Designing a minibinder for the KH domain of uS3

An arginine just past the end of a strand marks the binding site on this target, the KH type-2 domain of small ribosomal subunit protein uS3 from Gluconobacter oxydans. Every structure and binding outcome here is computed, and none is measured.

Target sequence: LRAFLRRKLSGAGVSRVVIERPAKKPRVTIYAARPGVVIGKKGQDIDALRKELSRMAKTDVALNIVEIR

Starting binder, 93 residues: SNAKELAGIAKIALKKLESDEIPSYVIDAMAKVFENLPDRIVVNVDLLKDAKDMSIEDRVEVFREALKESMGGEDEEKVEELLKEYEELLEQN

Computed backbone of the complex, before any changes:
């Protein structure tokens, strides 16, 4: 079960993660070959990640996915 | 402070996305160095996928590219200072 879940998440092909603070609001950009894996069905996985990052940062964090080849 | 905020966000993101591909002590070492980067952090995750099998020298070389991009390709002297700190942190493990 654990190996199956890891294969699902690793299937996104994440190549690059950029974290920056334009206008004092943190923004995280994830570059992935298969952005749908990061996004999840109906956006559930990306929304959960965004909320977790915002909670840990104690501020609203913008989260973006960029598709790459 | 503010630099630690971004470094903390980077640490969380990497552990959520790549915790089984990148050893935790490597992520922790990168995060410590990231505390020196107040505005922008770039991580080339695909270059770290074989981190378990990399020598310290190879890990430093991969991280050099991330630091260069994080600093906009400027301040090469600072990049080398941060790489020395990174190498020292890796040698402690």
């Amino acid at each position: 079960l654990r190996a199956f879940l890891r294969r699902k998440l690793s299937g996104a092909g994440v190549s690059r993660v950029v974290i920056e603070r334009p206008a004092k609001k943190p923004r995280v950009t994830i570059y992935a070959a298969r952005p749908g894996v990061v996004i999840g069905k109906k956006g559930q996985d990306i929304d959960a990640l965004r909320k977790e990052l915002s909670r840990m940062a104690k501020t609203d964090v913008a989260l973006n996915i960029v598709e790459i080849r | 402070s503010n630099a630690k905020e971004l470094a903390g966000i980077a640490k969380i993101a990497l552990k959520k996305l790549e915790s089984d591909e990148i050893p935790s002590y490597v992520i922790d070492a990168m995060a410590k160095v990231f505390e020196n980067l107040p505005d922008r952090i770039v991580v080339n995750v695909d270059l770290l996928k074989d981190a378990k099998d990399m020598s310290i020298e190879d890990r430093v070389e991969v991280f050099r590219e991330a630091l260069k991009e994080s600093m906009g390709g400027e301040d090469e002297e600072k990049v080398e200072e941060l790489l020395k700190e990174y190498e020292e942190l890796l040698e402690q493990n």

That arginine is target R21. The binder's strand pairs with the target strand leading up to it, S15 to E20, while the binder's first helix covers a hydrophobic patch that includes target I19, L53 and M56. Edits always name binder residues. Each design is compared with the parent sequence, the best one so far.

1. Problem: Pick the right word for the V43I variant's predicted binding: stronger or weaker?

Solution: Stronger. Binder position 43, on the strand, keeps its backbone hydrogen bond with target V17, and the isoleucine also reaches target I19. The extra carbon probably fills hydrophobic space while preserving the branched shape that suits a strand. V43I joins the parent sequence.

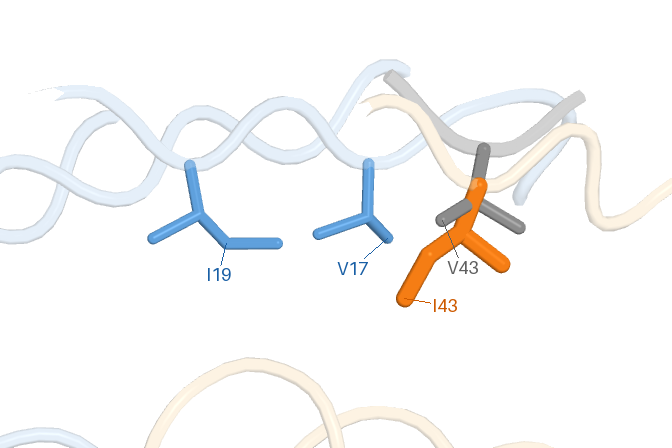
V43I beside target V17 and I19, with the old side chain gray, the new one orange and target residues blue. In every panel, a dashed line is a polar contact in that particular model; the text counts only contacts that most of the models share.

2. Problem: Which direction does predicted binding move with G8K?

Solution: Nowhere; it stays about flat. The glycine, in the binder's first helix, has no lasting contact with the target. Lysine lies against target A57 but brings its positive charge near target K58, so gain and repulsion may cancel. The parent sequence stands.

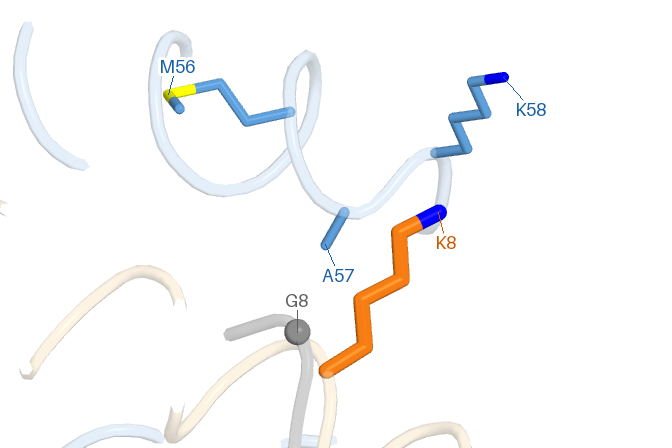
G8K with target M56, A57 and K58.

3. Problem: Determine whether predicted binding rises after D39E.

Solution: No, it stays about level. This binder loop residue hydrogen-bonds to target R21 backbone to backbone, which glutamate does just as aspartate does. The longer side chain adds no contact, and the edit is dropped.

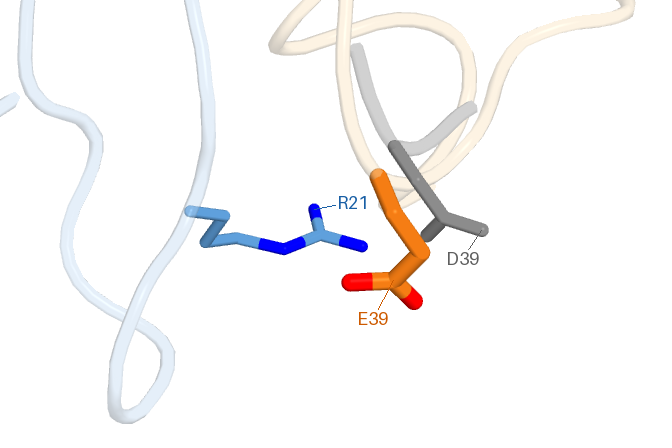
D39E with target R21.

4. Problem: Is the modelled binding lower or higher after P38A/R40W?

Solution: Much lower, and the variant has no reliable placement on the target. In the parent sequence, P38 in the binder's loop grazes target R21, and R40 on its strand rests against target V18. Losing proline may loosen the loop, or tryptophan may be too bulky there, but the effects cannot be separated. Neither edit is kept.

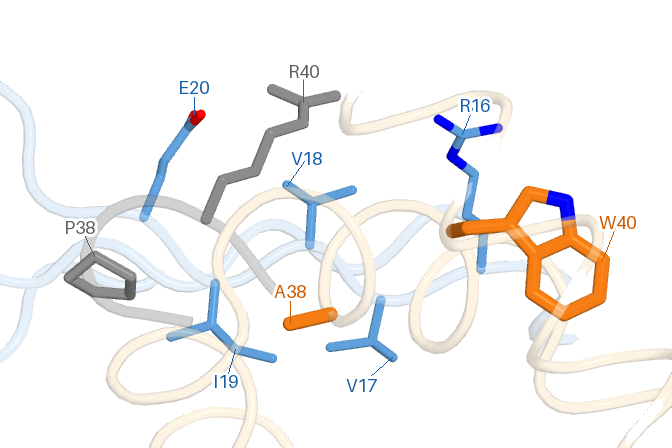
P38A/R40W laid onto the parent's pose, with target R16 through E20.

5. Problem: If we make I12R/V45S, do we lose predicted affinity?

Solution: Yes, it falls sharply, and no dependable complex emerges. I12, in the binder's first helix, covers target L53 and M56. V45, just past the binder's strand, nestles against target V14, S15 and R16. Both edits put polar groups where hydrophobic side chains meet the target, so either could be responsible. The parent sequence is unchanged.

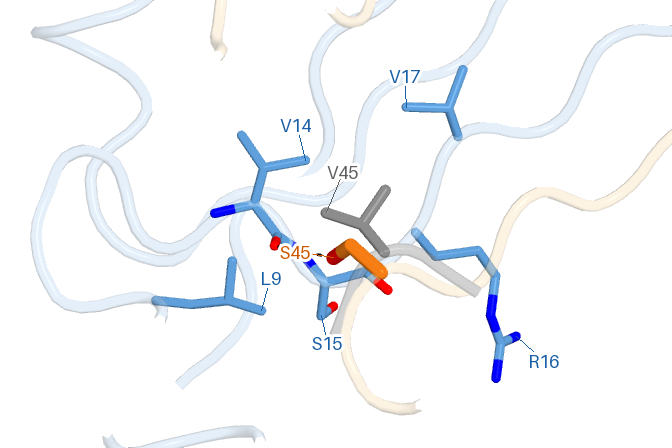
V45S with target L9, V14, S15, R16 and V17.

6. Problem: Which word fits the I43Y variant's expected binding: stronger or weaker?

Solution: Far weaker, with no trustworthy binding position. The binder's isoleucine bonds to the backbone of target V17 and touches target I19. Since valine is accepted here and isoleucine does better, the likely explanation is a pocket too small for a tyrosine ring. Isoleucine stays.

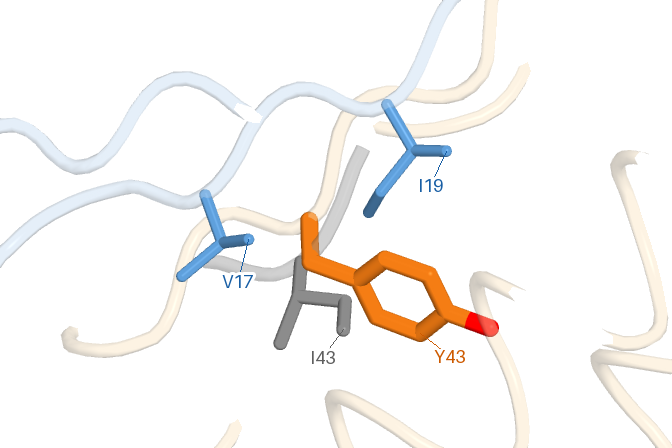
I43Y with target V17 and I19.

7. Problem: Which way does computed binding move with D39Y?

Solution: Nowhere to speak of. Tyrosine keeps the backbone hydrogen bond to target R21 and adds nothing. Aspartate, glutamate and tyrosine all fare alike, suggesting that this binder position works mainly through its main chain. D39 remains.

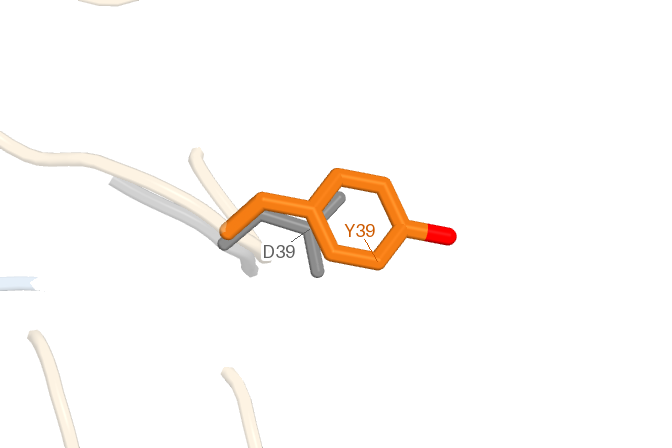
D39Y, with no target residue near enough to be drawn.

8. Problem: Determine whether modelled binding rises after E5R/N44D.

Solution: No, it falls. E5, in the binder's first helix, forms a salt bridge with target R21 and touches target P26. Arginine turns instead to target T59 and the backbone of A57. Binder N2 also loses its hydrogen bond to R21, although binder D39 gains a salt bridge there. Position 44 on the binder's strand only skims the target in either form, so the charge reversal at 5 is the likelier cause. The pair is set aside.

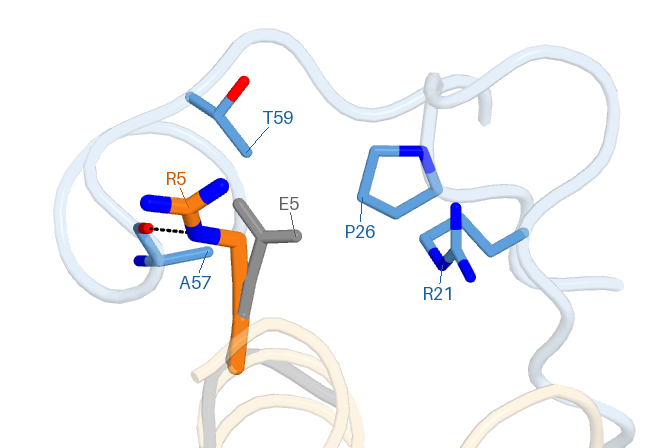
E5R with target R21, P26, A57 and T59.

9. Problem: Is binding predicted to be lower or higher after N2W/R40H?

Solution: Far lower; the prediction settles on no convincing arrangement. In the parent sequence, binder N2 makes a backbone hydrogen bond to target R21, and binder R40 meets target V18. Both designs that put a ring at 40 fare badly, hinting that flexible arginine fits better, but each carries a second edit. Both changes are discarded.

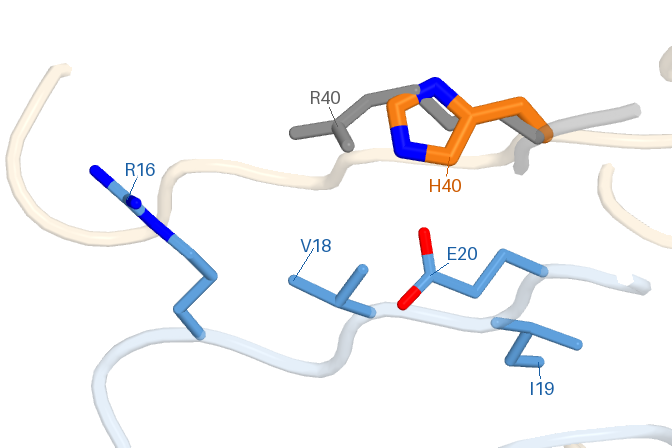
R40H with target R16, V18, I19 and E20.

10. Problem: If we make A13V/R59L, is affinity expected to drop?

Solution: No, it is predicted to grow. A13, in the binder's first helix, scarcely reaches target V17, whereas valine presses against both V17 and L53. Binder position 59, in the fourth helix, makes no steady contact before or after. Better filling of the hydrophobic patch at 13 is the plausible reason, though that edit is not tested alone. Both enter the parent sequence.

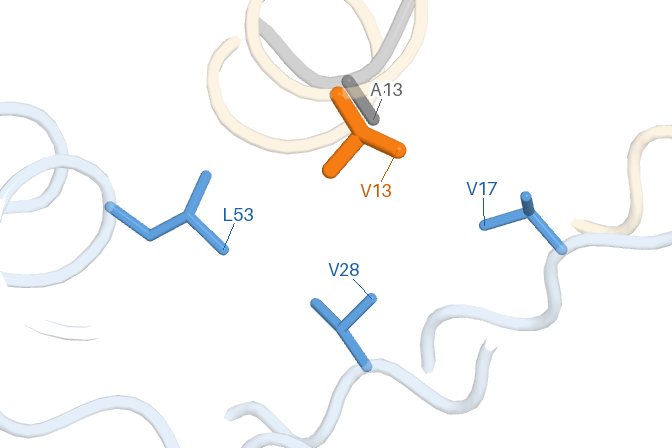
A13V with target V17, V28 and L53.

11. Problem: Pick the word for the predicted binding of E5M/A10V/V13Y/I43T: stronger or weaker?

Solution: Much weaker, and where the binder sits becomes uncertain. Methionine cannot form the salt bridge that binder E5 makes with target R21. Valine at 10 and tyrosine at 13 add bulk near target I19, V17 and L53, and threonine makes binder strand position 43 more polar. Any of these could do harm, and none is retained.

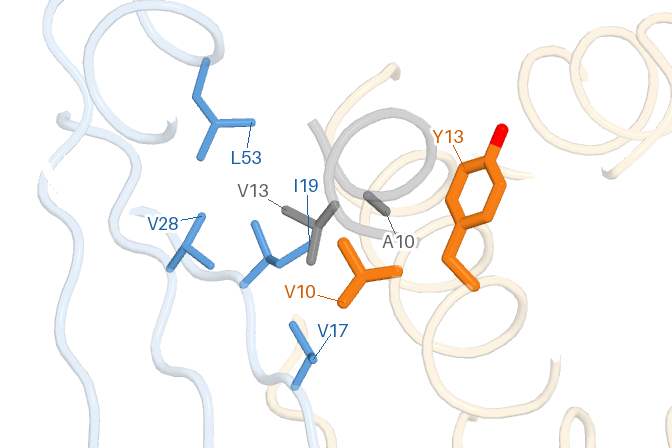
V13Y/A10V laid onto the parent's pose, with target V17, I19, V28 and L53.

12. Problem: Which direction does predicted binding move with D39E, now that the parent sequence carries A13V/R59L?

Solution: It stays essentially flat. As before, either acid makes the same main-chain hydrogen bond with target R21, so side-chain length seems unimportant here. The binder keeps D39.

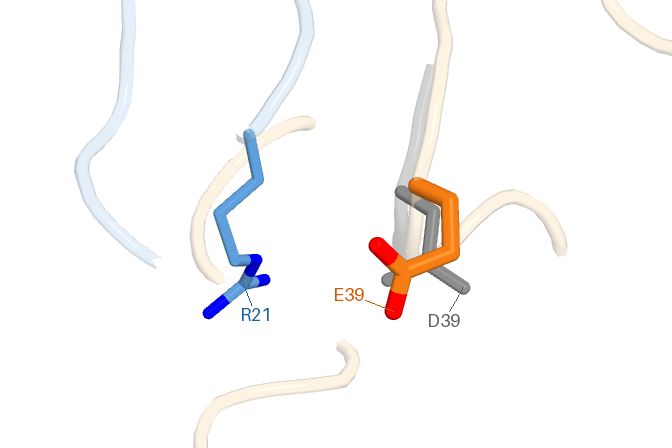
D39E beside target R21.

13. Problem: Determine whether computed binding rises after G8K/E18V/N44D/L47K.

Solution: Yes, it rises. E18, in the loop after the binder's first helix, only brushes target V14, while valine makes a real hydrophobic contact with it. Binder K8 and D44 just graze the target, and position 47 stays clear of it. Along the first helix, E5, I9 and I12 pick up target A57, L53 and F4 respectively, while K16 gives up its salt bridge with target E52. E18V is a plausible contributor, but the credit belongs to the set, and all four edits are carried forward.

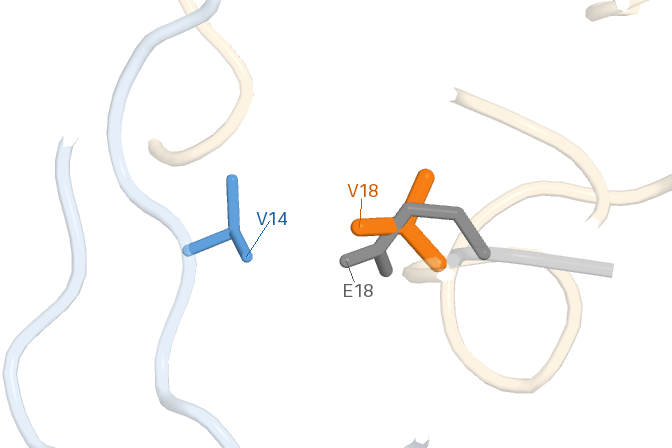
E18V with target V14.

14. Problem: Is expected binding lower or higher after K8E/I9L/K16A/V45Q?

Solution: Far lower. In the parent sequence, binder K16 now lies along target F4, L5, R7 and L9 and hydrogen-bonds to the backbone there; alanine loses this network. Leucine at binder position 9 keeps target I19 but trades P26, L53 and A57 for V28 and V61. Binder Q45 keeps the backbone bond to target S15 but loses the close fit against V14, and binder E8 makes no lasting contact. Several losses probably add up, and the parent sequence stands.

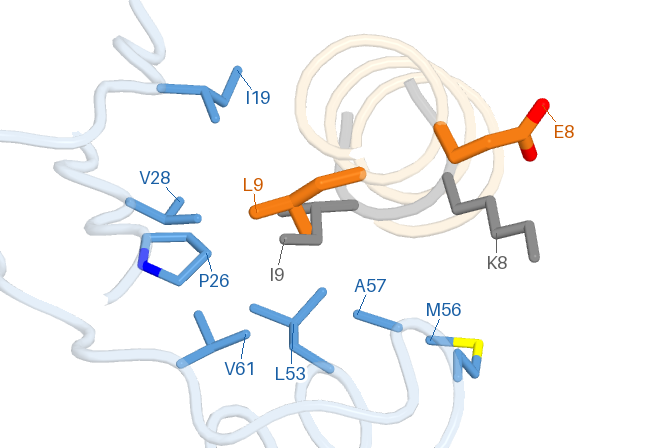
I9L/K8E with target I19, P26, V28, L53, M56, A57 and V61.

15. Problem: If we make E5N/K8E/K15M/K16Y, do we lose predicted affinity?

Solution: Yes, it falls. All four edits lie in the binder's first helix. Neutral N5 loses the salt bridge to target R21, E8 loses a light touch on target M56, and M15 leaves target L5. Y16 finds target R2 and M56 but gives up the lysine's backbone hydrogen bonds. The lost polar contacts may matter most, though no edit is isolated. None is adopted.

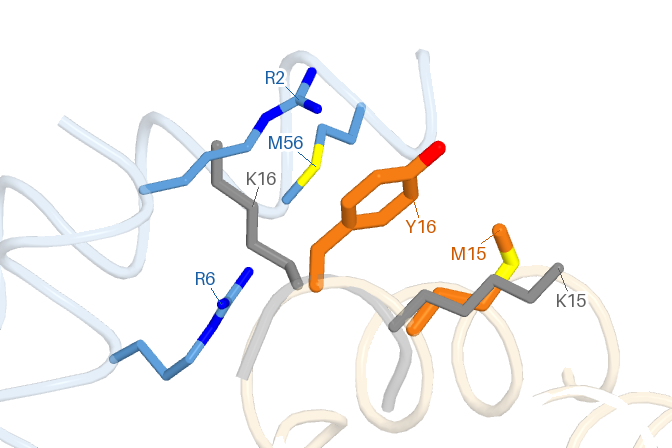
K16Y/K15M, with the old binder laid onto the new pose, beside target R2, R6 and M56.

16. Problem: Pick the right word for the A10D variant's modelled binding: stronger or weaker?

Solution: Far weaker. The alanine, in the binder's first helix, lightly touches target I19. Aspartate pushes against I19 and forms a salt bridge with target R21, but the binder shifts, and its N2 and E5 lose their bonds to that arginine. A charge beside the hydrophobic patch seems to cost more than the new bridge returns. A10 stays.

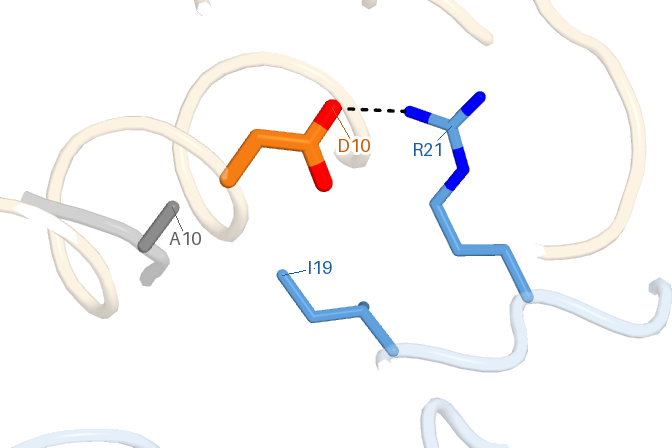
A10D with target I19 and R21.

The best sequence is that of design 13, which differs from the start by G8K/A13V/E18V/V43I/N44D/L47K/R59L. Its predicted binding is far stronger than the starting binder's, and its interface is modelled with confidence.

Final binder: SNAKELAKIAKIVLKKLVSDEIPSYVIDAMAKVFENLPDRIVIDVDKLKDAKDMSIEDLVEVFREALKESMGGEDEEKVEELLKEYEELLEQN

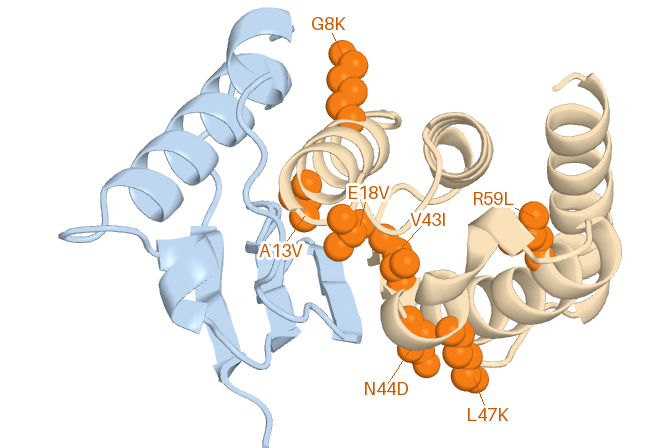
The whole final complex, with the target pale blue, the binder pale orange and side chains that differ from the start as orange spheres.

The predictions favor a binder that pairs its backbone with the target's strand, through binder positions 39, 41, 43, 45 and 46, and covers the neighboring hydrophobic patch with moderately sized aliphatic side chains. Isoleucine at 43, against target V17, has the most direct support. The best design also places binder L6, I9, I12, V13 and L17 over target I19, P26, I30, L53 and M56, and binder V18 and V45 against target V14.

Around the rim, the predictions favor glutamate at binder position 5 for target R21, lysine at 16 for the backbone around target R7, and arginine at 40 near target E20, although these preferences come from combined edits. Position 39 accepts varied side chains. The clearest things to avoid are tyrosine at 43 and aspartate at 10, where small alanine fits. More tentatively, the predictions disfavor rings at 13 and 40 and polar replacements at 12 and 45.